The starting design was an antibody Fv, with a heavy chain (HC) and a light chain (LC), set against a Streptomyces protein containing an N-terminal phage integrase SAM-like domain. All structures and effects on binding were computational calls from a predicted interface, not measurements.

The target sequence, possibly a single domain of that protein, was: MRAGVDDGTYVNPKAGAIRVSELVTLWLDGQTFDNRRTYQRHEQRIRLHVVPTPLGKMRVKDVSASALRDWLRGQRELLEDSTLRLVFNNLQSAFDLAVDDELIRKNPCHLRAV

The starting Fv sequence was: VH: QVQLQQSGADLVRPGASVKLSCTASGFTSPNGAMHWVKQRPEQGLEWIGRIKPGKGTTKYAPKFQDKATLTADTSSNTAYLQLSSLTSEDTAVYYCGRGSLKISWGQGTTLTVSS VL: DIVMTQSQKLMSTSVGDRVSITCKASQIVNLPLAWYQQKPGQSPKPLIYLNTAQATGVPDRFTGSGSGTDFTLTINNVQSDDLADYFCLQISNGLITFGAGTKLELK

Folding the sequences together gives this model.
Amino acid sequence: MRAGVDDGTYVNPKAGAIRVSELVTLWLDGQTFDNRRTYQRHEQRIRLHVVPTPLGKMRVKDVSASALRDWLRGQRELLEDSTLRLVFNNLQSAFDLAVDDELIRKNPCHLRAV
Amino acid sequence: QVQLQQSGADLVRPGASVKLSCTASGFTSPNGAMHWVKQRPEQGLEWIGRIKPGKGTTKYAPKFQDKATLTADTSSNTAYLQLSSLTSEDTAVYYCGRGSLKISWGQGTTLTVSS
Amino acid sequence: DIVMTQSQKLMSTSVGDRVSITCKASQIVNLPLAWYQQKPGQSPKPLIYLNTAQATGVPDRFTGSGSGTDFTLTINNVQSDDLADYFCLQISNGLITFGAGTKLELK
């Protein structure tokens, strides 16, 4: 995939610059939940456990398996495993959205080392 | 890259129903939202609604809630817009679009409602 | 609900000029804003997404800028092929909201 000028050598440095926190918030905004309480739970978990973290501040295009492992390690000290799995599933779904829209080629949550 | 192919132009009479189709290809994930948009001659674009193909969940603009029905067939990657009780106000070009952050658009389907 | 306003409906220009098309949101937009080009009889073509990122195949002379409520599409060195309608759009709560468009024509 090329971006920018017709000669095909230029890549727009702002392509894929959206932050993980912005991506997951956009993903959440597009979801339909059975009730308001379920929405509020997902919103709270994202706001507390993704947005303020180093992962949440990273550009989507720069997220690696190691960045996700570091995030998992940090959050395990704060969250029960079942809750952490739910937040990770939300991250995975948000990165799937980025793949769907061709912002990244692969979902980093699907990498083997994660 | 994502490509969207829409069904051909249609001429229908008032009071009838019509079902427009939009087939997507060139994507890596089957879960992209499918939007429908109406554009009347010399007028702006109006969002009709969207469907998420996997679960079939929909959201509609209030204006279109009683006019439009969105469905999808995941086996053929095709989304459908059904318009009921057609009037001359329904004469327009209808576009489908795929995505949420960056939307890929189909070529449009011209619908003419005429007696 | 967010209203996207493009105050200039028609702009006249000459080949080689620099043109700025504006879009104002009724509220702060925390979701990505996009710019689209539409020529007669054609579907909308993406130019800019995520406020500033050029879509694939879009020349560098198209740039997007702005944040909050005020957004601008700038076309440098206007070409005859750039004569079209230009509109902004954004997605909020799953709804797409469009600006009414600005038509760019030759003087």
């Amino acid at each position: 995939m090329r971006a920018g000028v017709d000669d095909g050598t230029y890549v727009n440095p702002k392509a894929g610059a959206i932050r993980v926190s912005e991506l997951v918030t956009l993903w959440l905004d597009g979801q339909t939940f059975d009730n308001r309480r379920t929405y509020q739970r997902h919103e709270q978990r994202i706001r507390l456990h993704v947005v303020p973290t180093p992962l949440g501040k990273m550009r989507v295009k720069d997220v690696s398996a190691s960045a996700l492992r570091d995030w998992l390690r940090g959050q395990r000290e704060l969250l029960e495993d079942s809750t952490l799995r739910l937040v990770f599933n939300n991250l995975q779904s948000a990165f799937d959205l980025a793949v769907d829209d061709e912002l990244i080629r692969k979902n980093p949550c699907h990498l083997r080392a994660v | 890259q994502v490509q969207l192919q829409q069904s051909g132009a249609d001429l229908v009479r008032p009071g009838a129903s019509v079902k427009l189709s939009c087939t997507a290809s060139g994507f890596t994930s089957p879960n992209g939202a499918m939007h429908w948009v109406k554009q009347r001659p010399e007028q702006g674009l109006e969002w009709i609604g969207r469907i998420k193909p996997g679960k079939g969940t929909t959201k509609y603009a209030p204006k279109f809630q009683d006019k439009a029905t969105l469905t999808a067939d995941t086996s053929s990657n095709t989304a459908y817009l059904q318009l009921s009780s057609l009037t001359s106000e329904d004469t327009a070009v209808y576009y489908c679009g795929r995505g949420s952050l960056k939307i890929s658009w189909g070529q449009g389907t011209t619908l003419t409602v005429s007696s | 609900d967010i209203v996207m306003t493009q105050s200039q409906k028609l702009m006249s220009t000459s080949v080689g000029d620099r043109v700025s098309i504006t879009c104002k949101a009724s509220q702060i937009v925390n979701l990505p804003l996009a710019w689209y080009q539409q020529k007669p009889g054609q579907s909308p073509k993406p130019l800019i997404y995520l406020n500033t990122a050029q879509a694939t195949g879009v020349p560098d002379r198209f740039t997007g800028s702005g944040s909050g409520t005020d957004f601008t599409l700038t076309i440098n060195n206007v070409q005859s092929d750039d004569l079209a309608d230009y509109f902004c759009l954004q997605i909020s709560n799953g709804l797409i909201t469009f600006g009414a468009g600005t038509k760019l024509e030759l003087k």

Numbering is sequential along each chain, and residues without an HC or LC prefix belong to the target. In CDR-H3, HC Leu101 lay against Leu26, Leu97, Asp101 and Leu103, while the loop's backbone hydrogen-bonded to Asp101. CDR-H1 reached Asp100 and CDR-H2 reached Gly30. The light chain rested on Ile18, Leu26 and Leu103 and hydrogen-bonded to Asp29.

The first step combined HC Thr28Ile in CDR-H1, where threonine grazed Val99, with HC Lys102Arg in CDR-H3, where the backbone bonded to Asp101. Following these changes, predicted binding was essentially unaltered, and neither was kept. The isoleucine brushed Asp100 and the arginine formed a salt bridge with Glu102. However, HC Leu101 lost much of its packing as the pose shifted, which may have cancelled any benefit.

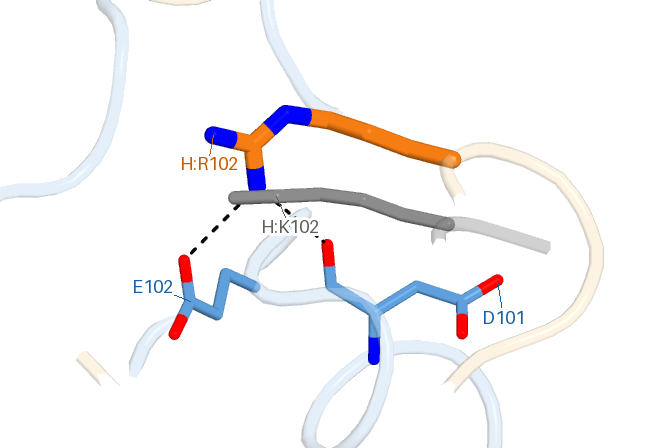
HC Lys102Arg is shown near Asp101 and Glu102, with the old side chain gray, the new one orange and target residues blue. Here and below, any dashes link polar atoms that lie close in one sampled model; the discussion ignores those that don't recur across predictions.

The second step made LC Tyr49Met, Thr56Arg and Asn93Thr. The framework tyrosine had rested on Leu103, the CDR-L2 threonine had no stable contact, and the CDR-L3 asparagine's backbone bonded to Asp29. With these in place, predicted binding was about the same as for the working design, which was retained. Neither methionine nor arginine engaged the target, and the new threonine only skimmed Asp29 and Gly30, suggesting that the lost contacts mattered little in this design.

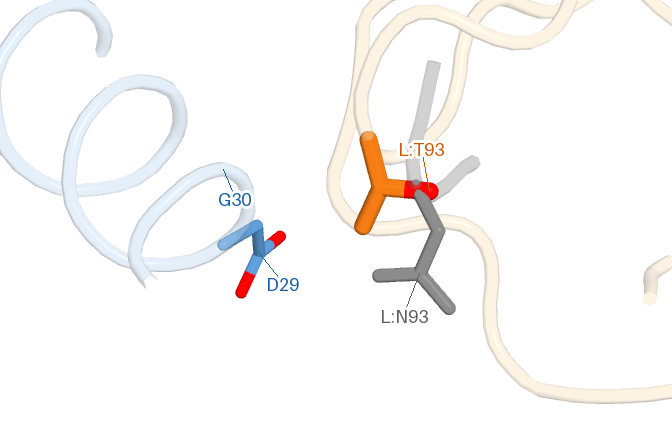
LC Asn93Thr is shown near Asp29 and Gly30, with the old binder overlaid on the new pose.

The third step joined HC Asn31Val, at a CDR-H1 residue grazing Asp100, to HC Leu101Phe and LC Leu50Asp, whose leucines met the patch around Leu26 and the side chain of Ile18, respectively. These changes seemed to leave predicted affinity lower, and they were dropped. No reliable pose emerged. A carboxylate would be a poor partner for Ile18, and phenylalanine may have fitted badly, but the effects could not be separated.

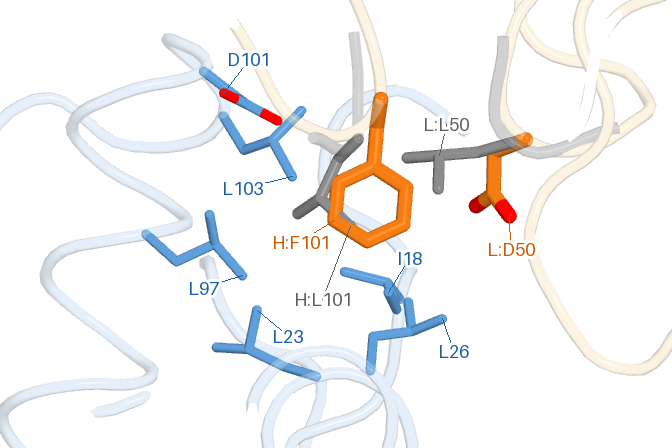
HC Leu101Phe and LC Leu50Asp are overlaid on the earlier pose near Ile18, Leu26, Leu97 and Leu103.

The fourth step again replaced the Asp101-bonding lysine through HC Lys102Arg, now with LC Thr52Ser, at a CDR-L2 residue just reaching Lys14. Against the working design, the pair likely tied on predicted binding and was set aside. Serine kept the faint contact, while arginine merely brushed Asp101. Its earlier salt bridge therefore appeared to depend on the pose.

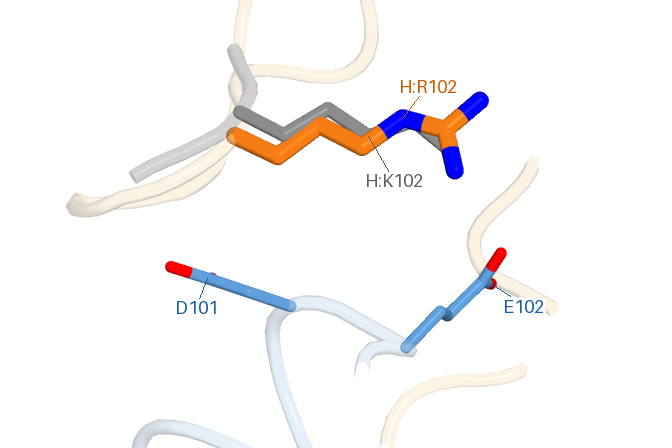
HC Lys102Arg is shown beside Asp101 and Glu102.

The fifth step altered CDR-H3 with HC Arg98Asn and Ser100Val. The arginine had lightly touched Asp100, and the serine's backbone bonded to Asp101. Following these changes, predicted binding was reduced, and both were discarded. The variant could not be placed with confidence, but removing a positive charge beside two aspartates plausibly contributed.

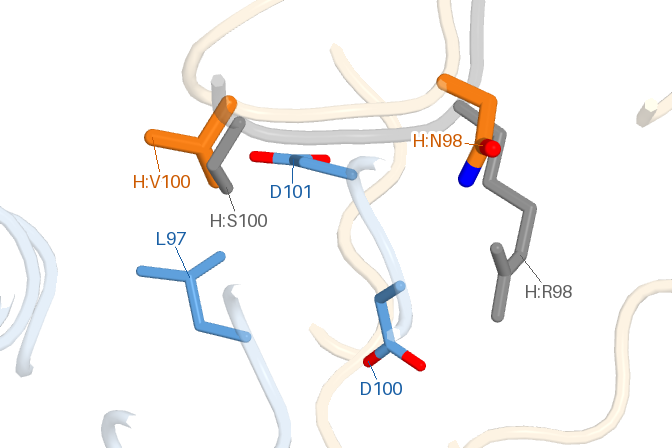
HC Ser100Val and Arg98Asn are shown near Leu97, Asp100 and Asp101.

The sixth step paired HC Leu101Lys, at the leucine lying on Leu26, Leu97 and Leu103, with LC Ala53Pro, at a CDR-L2 position without a stable contact. With these in place, modelled binding was weaker than for the working design, which stood. The pose was uncertain. Burying a charge among leucines was probably costly despite the nearby acids, although proline may also have disturbed its loop.

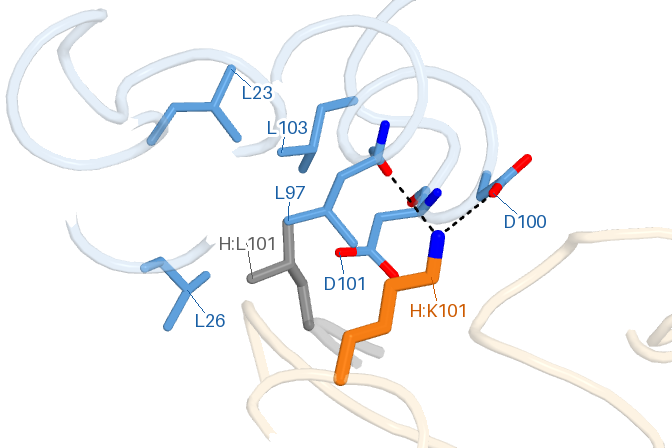
HC Leu101Lys is shown near Leu26, Leu97, Asp101 and Leu103.

The seventh step comprised HC Gly32Ala, HC Lys52Asn and LC Leu50Arg. The CDR-H1 glycine had grazed Asp100, the CDR-H2 lysine bonded to the Gly30 backbone, and the leucine covered Ile18. The set appeared to leave predicted affinity lower and was not kept. Again no dependable pose formed. Both charges had now accompanied losses at LC position 50, consistent with Ile18 preferring a nonpolar partner.

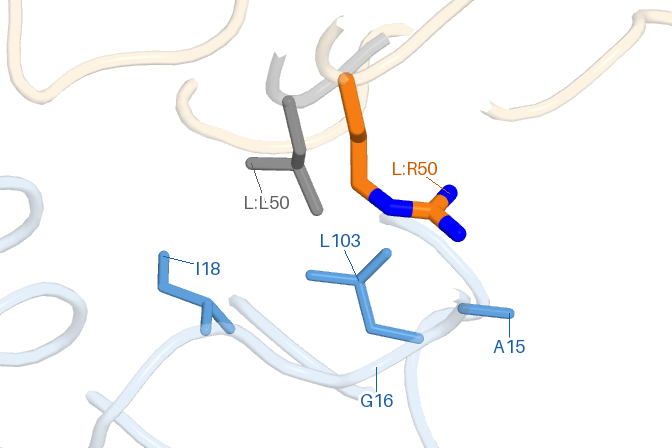
LC Leu50Arg is overlaid on the earlier pose near Ala15, Ile18 and Leu103.

The eighth step introduced HC Gly99Glu in CDR-H3 and LC Ser92Glu in CDR-L3, where the old residues had only skimmed Asp101 and Asp29, respectively. Against the working design, the pair likely won on predicted binding and was carried forward. Neither glutamate held a contact, so the contacts offered no direct explanation. The benefit may have come from a shifted pose, in which HC Thr28 and HC Ser29 made new hydrogen bonds to Asp100.

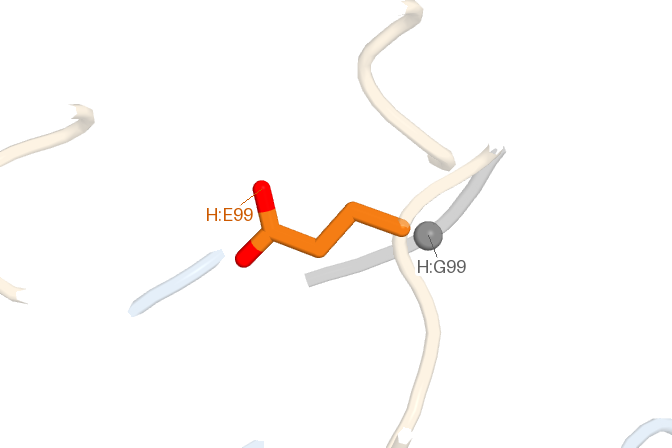
HC Gly99Glu is shown with the old binder overlaid on the new pose and no target residue near enough to draw.

The ninth step made HC Asn31Lys, HC Ser100Phe and LC Gln54Arg. The asparagine now had no stable contact, the serine bonded to Asp101, and the CDR-L2 glutamine brushed Ala15. Following these changes, predicted binding was greatly reduced, and the variant was abandoned. Without a reliable pose, the loss could not be traced to any one of the larger side chains.

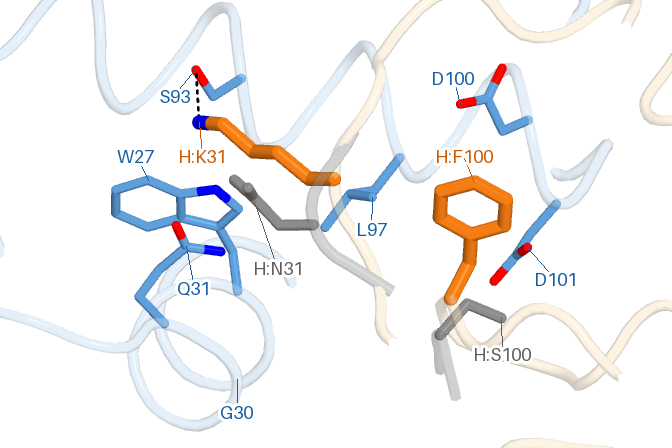
HC Ser100Phe and Asn31Lys are shown near Trp27, Ser93, Leu97 and Asp100.

The tenth step repeated HC Ser100Phe and LC Gln54Arg at those same contacts, this time with HC Glu99Gly, which removed a glutamate that had no partner. With these in place, predicted binding was stronger than for the working design, and all three were adopted. Phenylalanine settled against Leu23, Leu26, Trp27 and Leu97 while its backbone bonded to Asp101, whereas the arginine found no steady contact. Covering this hydrophobic patch was the likeliest source of the gain. The contrast with the ninth step suggested that the ring needed a flexible glycine beside it, that HC Lys31 had been harmful, or both.

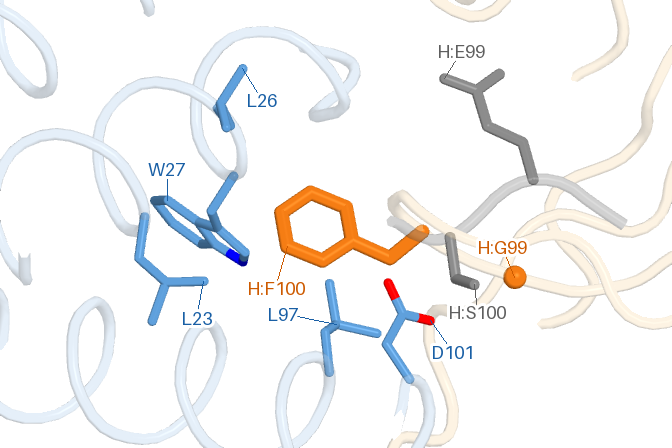
HC Ser100Phe and Glu99Gly are shown near Leu23, Leu26, Trp27, Leu97 and Asp101.

The eleventh step combined LC Asn51Thr, at a CDR-L2 position off the interface, with LC Glu92Lys, where glutamate now grazed Asp29. The pair seemed to leave predicted affinity higher and was kept. Threonine made no stable contact and lysine only brushed Asp29, though LC Leu31 gained packing on Glu22. Lysine might suit this acidic region, but glutamate had also been part of a gain, so the cause remained unclear.

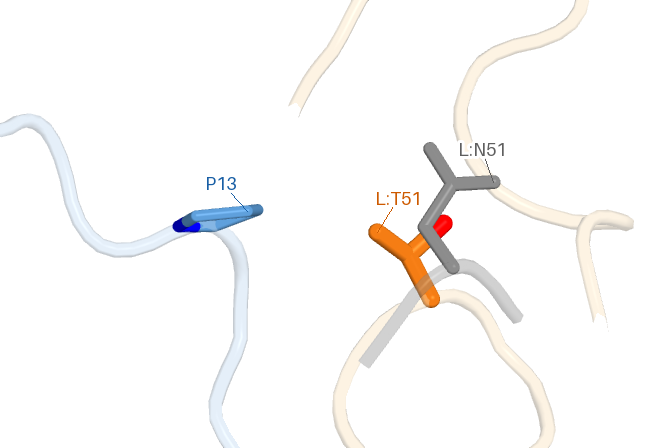
LC Asn51Thr is shown near Pro13.

The twelfth step introduced HC Ala33Tyr in CDR-H1 with HC Lys52Phe and Pro53Leu in CDR-H2. Of the old residues, only the lysine had engaged the target, at the Gly30 backbone. Against the working design, the trio likely won on predicted binding and was carried forward. Tyrosine packed against Leu97 and hydrogen-bonded to Gln31 and the Gly30 backbone, while phenylalanine grazed Ser93 and Leu97 and leucine stayed clear. HC Arg98 also gained a salt bridge to Asp100. Tyrosine probably contributed most, since its ring and hydroxyl suited the boundary between nonpolar and polar surfaces.

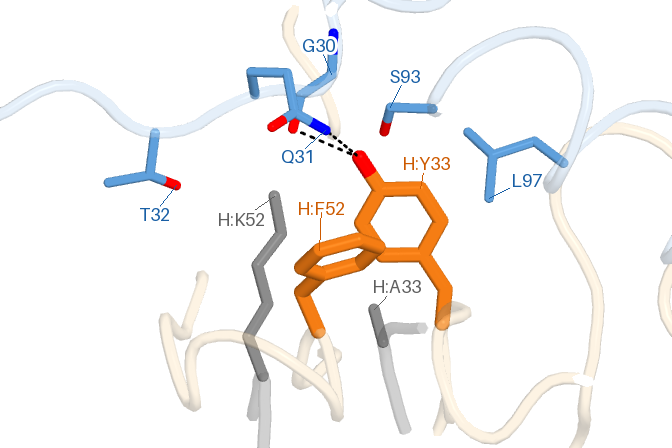
HC Ala33Tyr and Lys52Phe are shown near Gly30, Gln31, Ser93 and Leu97.

The thirteenth step made HC Gly32Ile, where glycine skimmed Leu97 and Asp100, and HC Arg50Ser, where the CDR-H2 arginine bonded to Thr32 and the Gly30 backbone. Following these changes, predicted binding was enhanced, and both were retained. Serine gave up those bonds, but isoleucine packed against Asp100, and HC Phe27 came to rest on Asp96, Val99 and Asp100. Closer packing along this helix apparently outweighed the lost polar contacts.

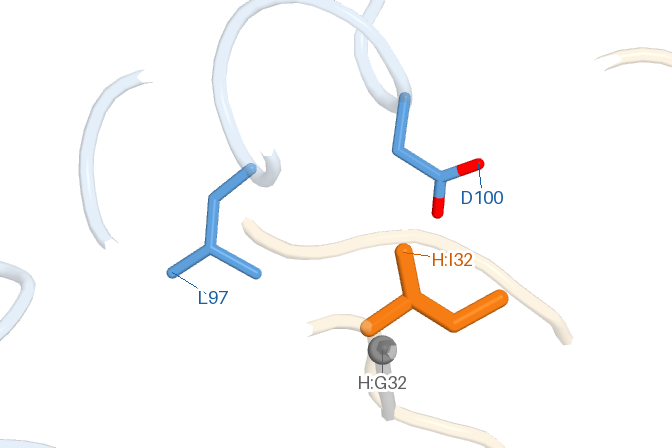
HC Gly32Ile is shown beside Leu97 and Asp100.

The fourteenth step paired HC Phe100Ser, removing the ring from Leu26, Trp27 and Leu97, with LC Pro32Arg, at a CDR-L1 proline resting on Leu26. With these in place, modelled binding was far weaker than for the working design, which was left unchanged. Arginine still met Leu26 and added a salt bridge to Asp29, but serine scarcely reached Leu97 and Asp101, and CDR-H1 lost contacts. The new ion pair probably could not compensate for uncovering the hydrophobic patch.

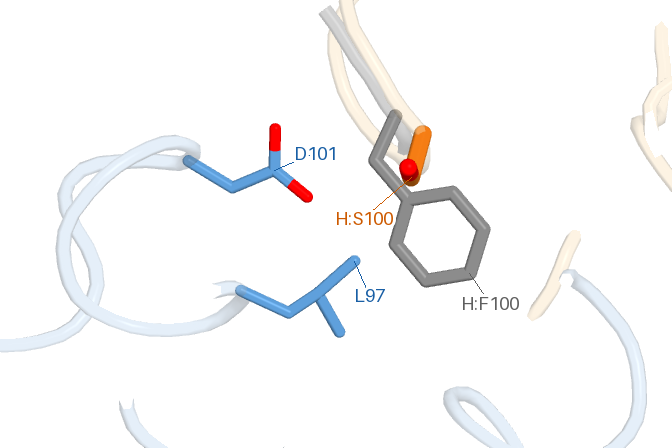
HC Phe100Ser is shown near Leu97 and Asp101, with the old binder overlaid on the new pose.

The fifteenth step made HC Tyr33Lys, HC Phe100Val and LC Gly94Lys. The tyrosine had bridged Gly30, Gln31 and Leu97, the phenylalanine covered the hydrophobic patch, and the CDR-L3 glycine brushed Asp29 and Gly30. The set appeared to leave predicted affinity much lower and was discarded. Valine kept Leu97 and the backbone bond to Asp101 but missed Leu26 and Trp27. HC Lys33 only grazed Gly30, although LC Lys94 engaged Gly30 and Gln31. Losing both aromatic rings was the probable cause.

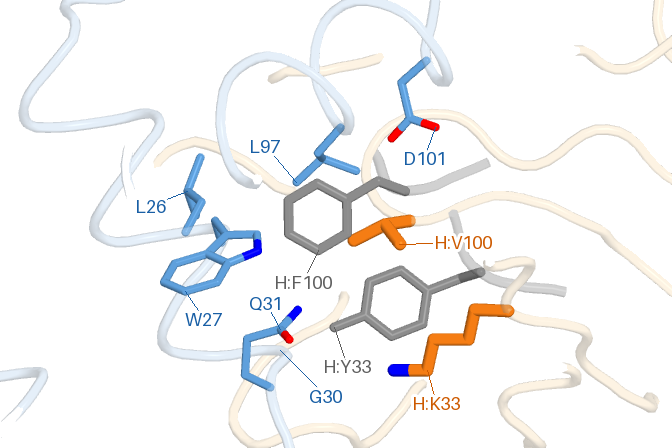
HC Phe100Val and Tyr33Lys are shown near Leu26, Trp27, Gly30, Gln31 and Leu97.

The sixteenth step combined HC Ser29Arg, where serine packed against and bonded to Asp96, with HC Lys59Ser, where the CDR-H2 lysine skimmed Asp29 through Thr32. Against the working design, the pair likely lost on predicted binding and was not kept. Arginine formed a salt bridge with Asp96 and the new serine bonded to Thr32, yet HC Phe27 lost its packing. The long arginine may have displaced this neighboring ring.

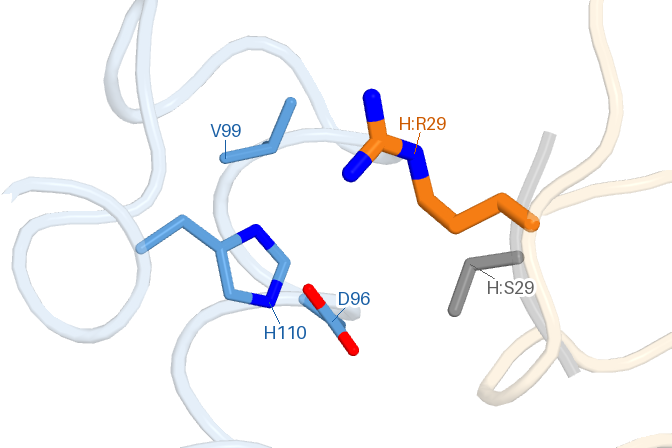
HC Ser29Arg is shown near Asp96, Val99 and His110.

The best design was thus the product of the thirteenth step, with a confidently modelled interface and predicted binding far stronger than at the start. It carried HC Gly32Ile, Ala33Tyr, Arg50Ser, Lys52Phe, Pro53Leu and Ser100Phe, together with LC Asn51Thr, Gln54Arg and Ser92Lys.

Its sequence was: VH: QVQLQQSGADLVRPGASVKLSCTASGFTSPNIYMHWVKQRPEQGLEWIGSIFLGKGTTKYAPKFQDKATLTADTSSNTAYLQLSSLTSEDTAVYYCGRGFLKISWGQGTTLTVSS VL: DIVMTQSQKLMSTSVGDRVSITCKASQIVNLPLAWYQQKPGQSPKPLIYLTTARATGVPDRFTGSGSGTDFTLTINNVQSDDLADYFCLQIKNGLITFGAGTKLELK

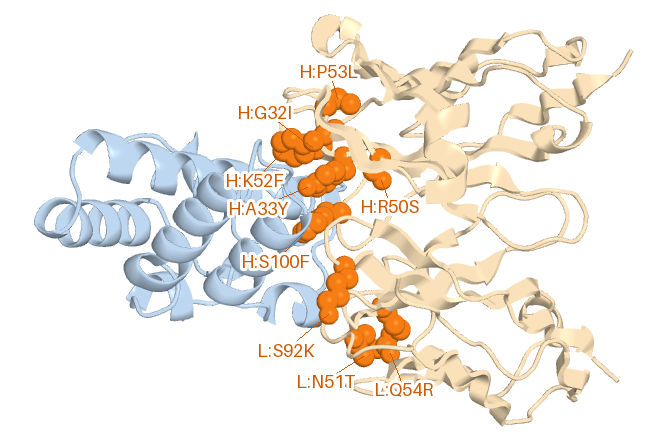
The final complex is shown with the target pale blue, the binder pale orange and side chains that differ from the start as orange spheres.

Taken together, the predictions favored a binder that covered Leu26, Trp27 and Leu97 with an aromatic ring at HC position 100, flanked by HC Gly99 and HC Leu101, whose backbones bonded to Asp100 and Asp101. They favored tyrosine at HC position 33 to link Leu97 with Gly30 and Gln31, and a nonpolar residue at LC position 50 against Ile18. Along Asp96 to Asp100, they preferred close packing from HC Phe27 and HC Ile32, with short polar side chains at HC positions 29 and 31 bonding to Asp96. HC Arg98 and HC Lys102 supplied salt bridges to Asp100 and Glu102.

The predictions argued against shrinking the aromatic residues, placing charges at HC position 101 or LC position 50, and gaining salt bridges at the expense of packing. Because every step combined changes, these preferences remained inferences rather than isolated effects.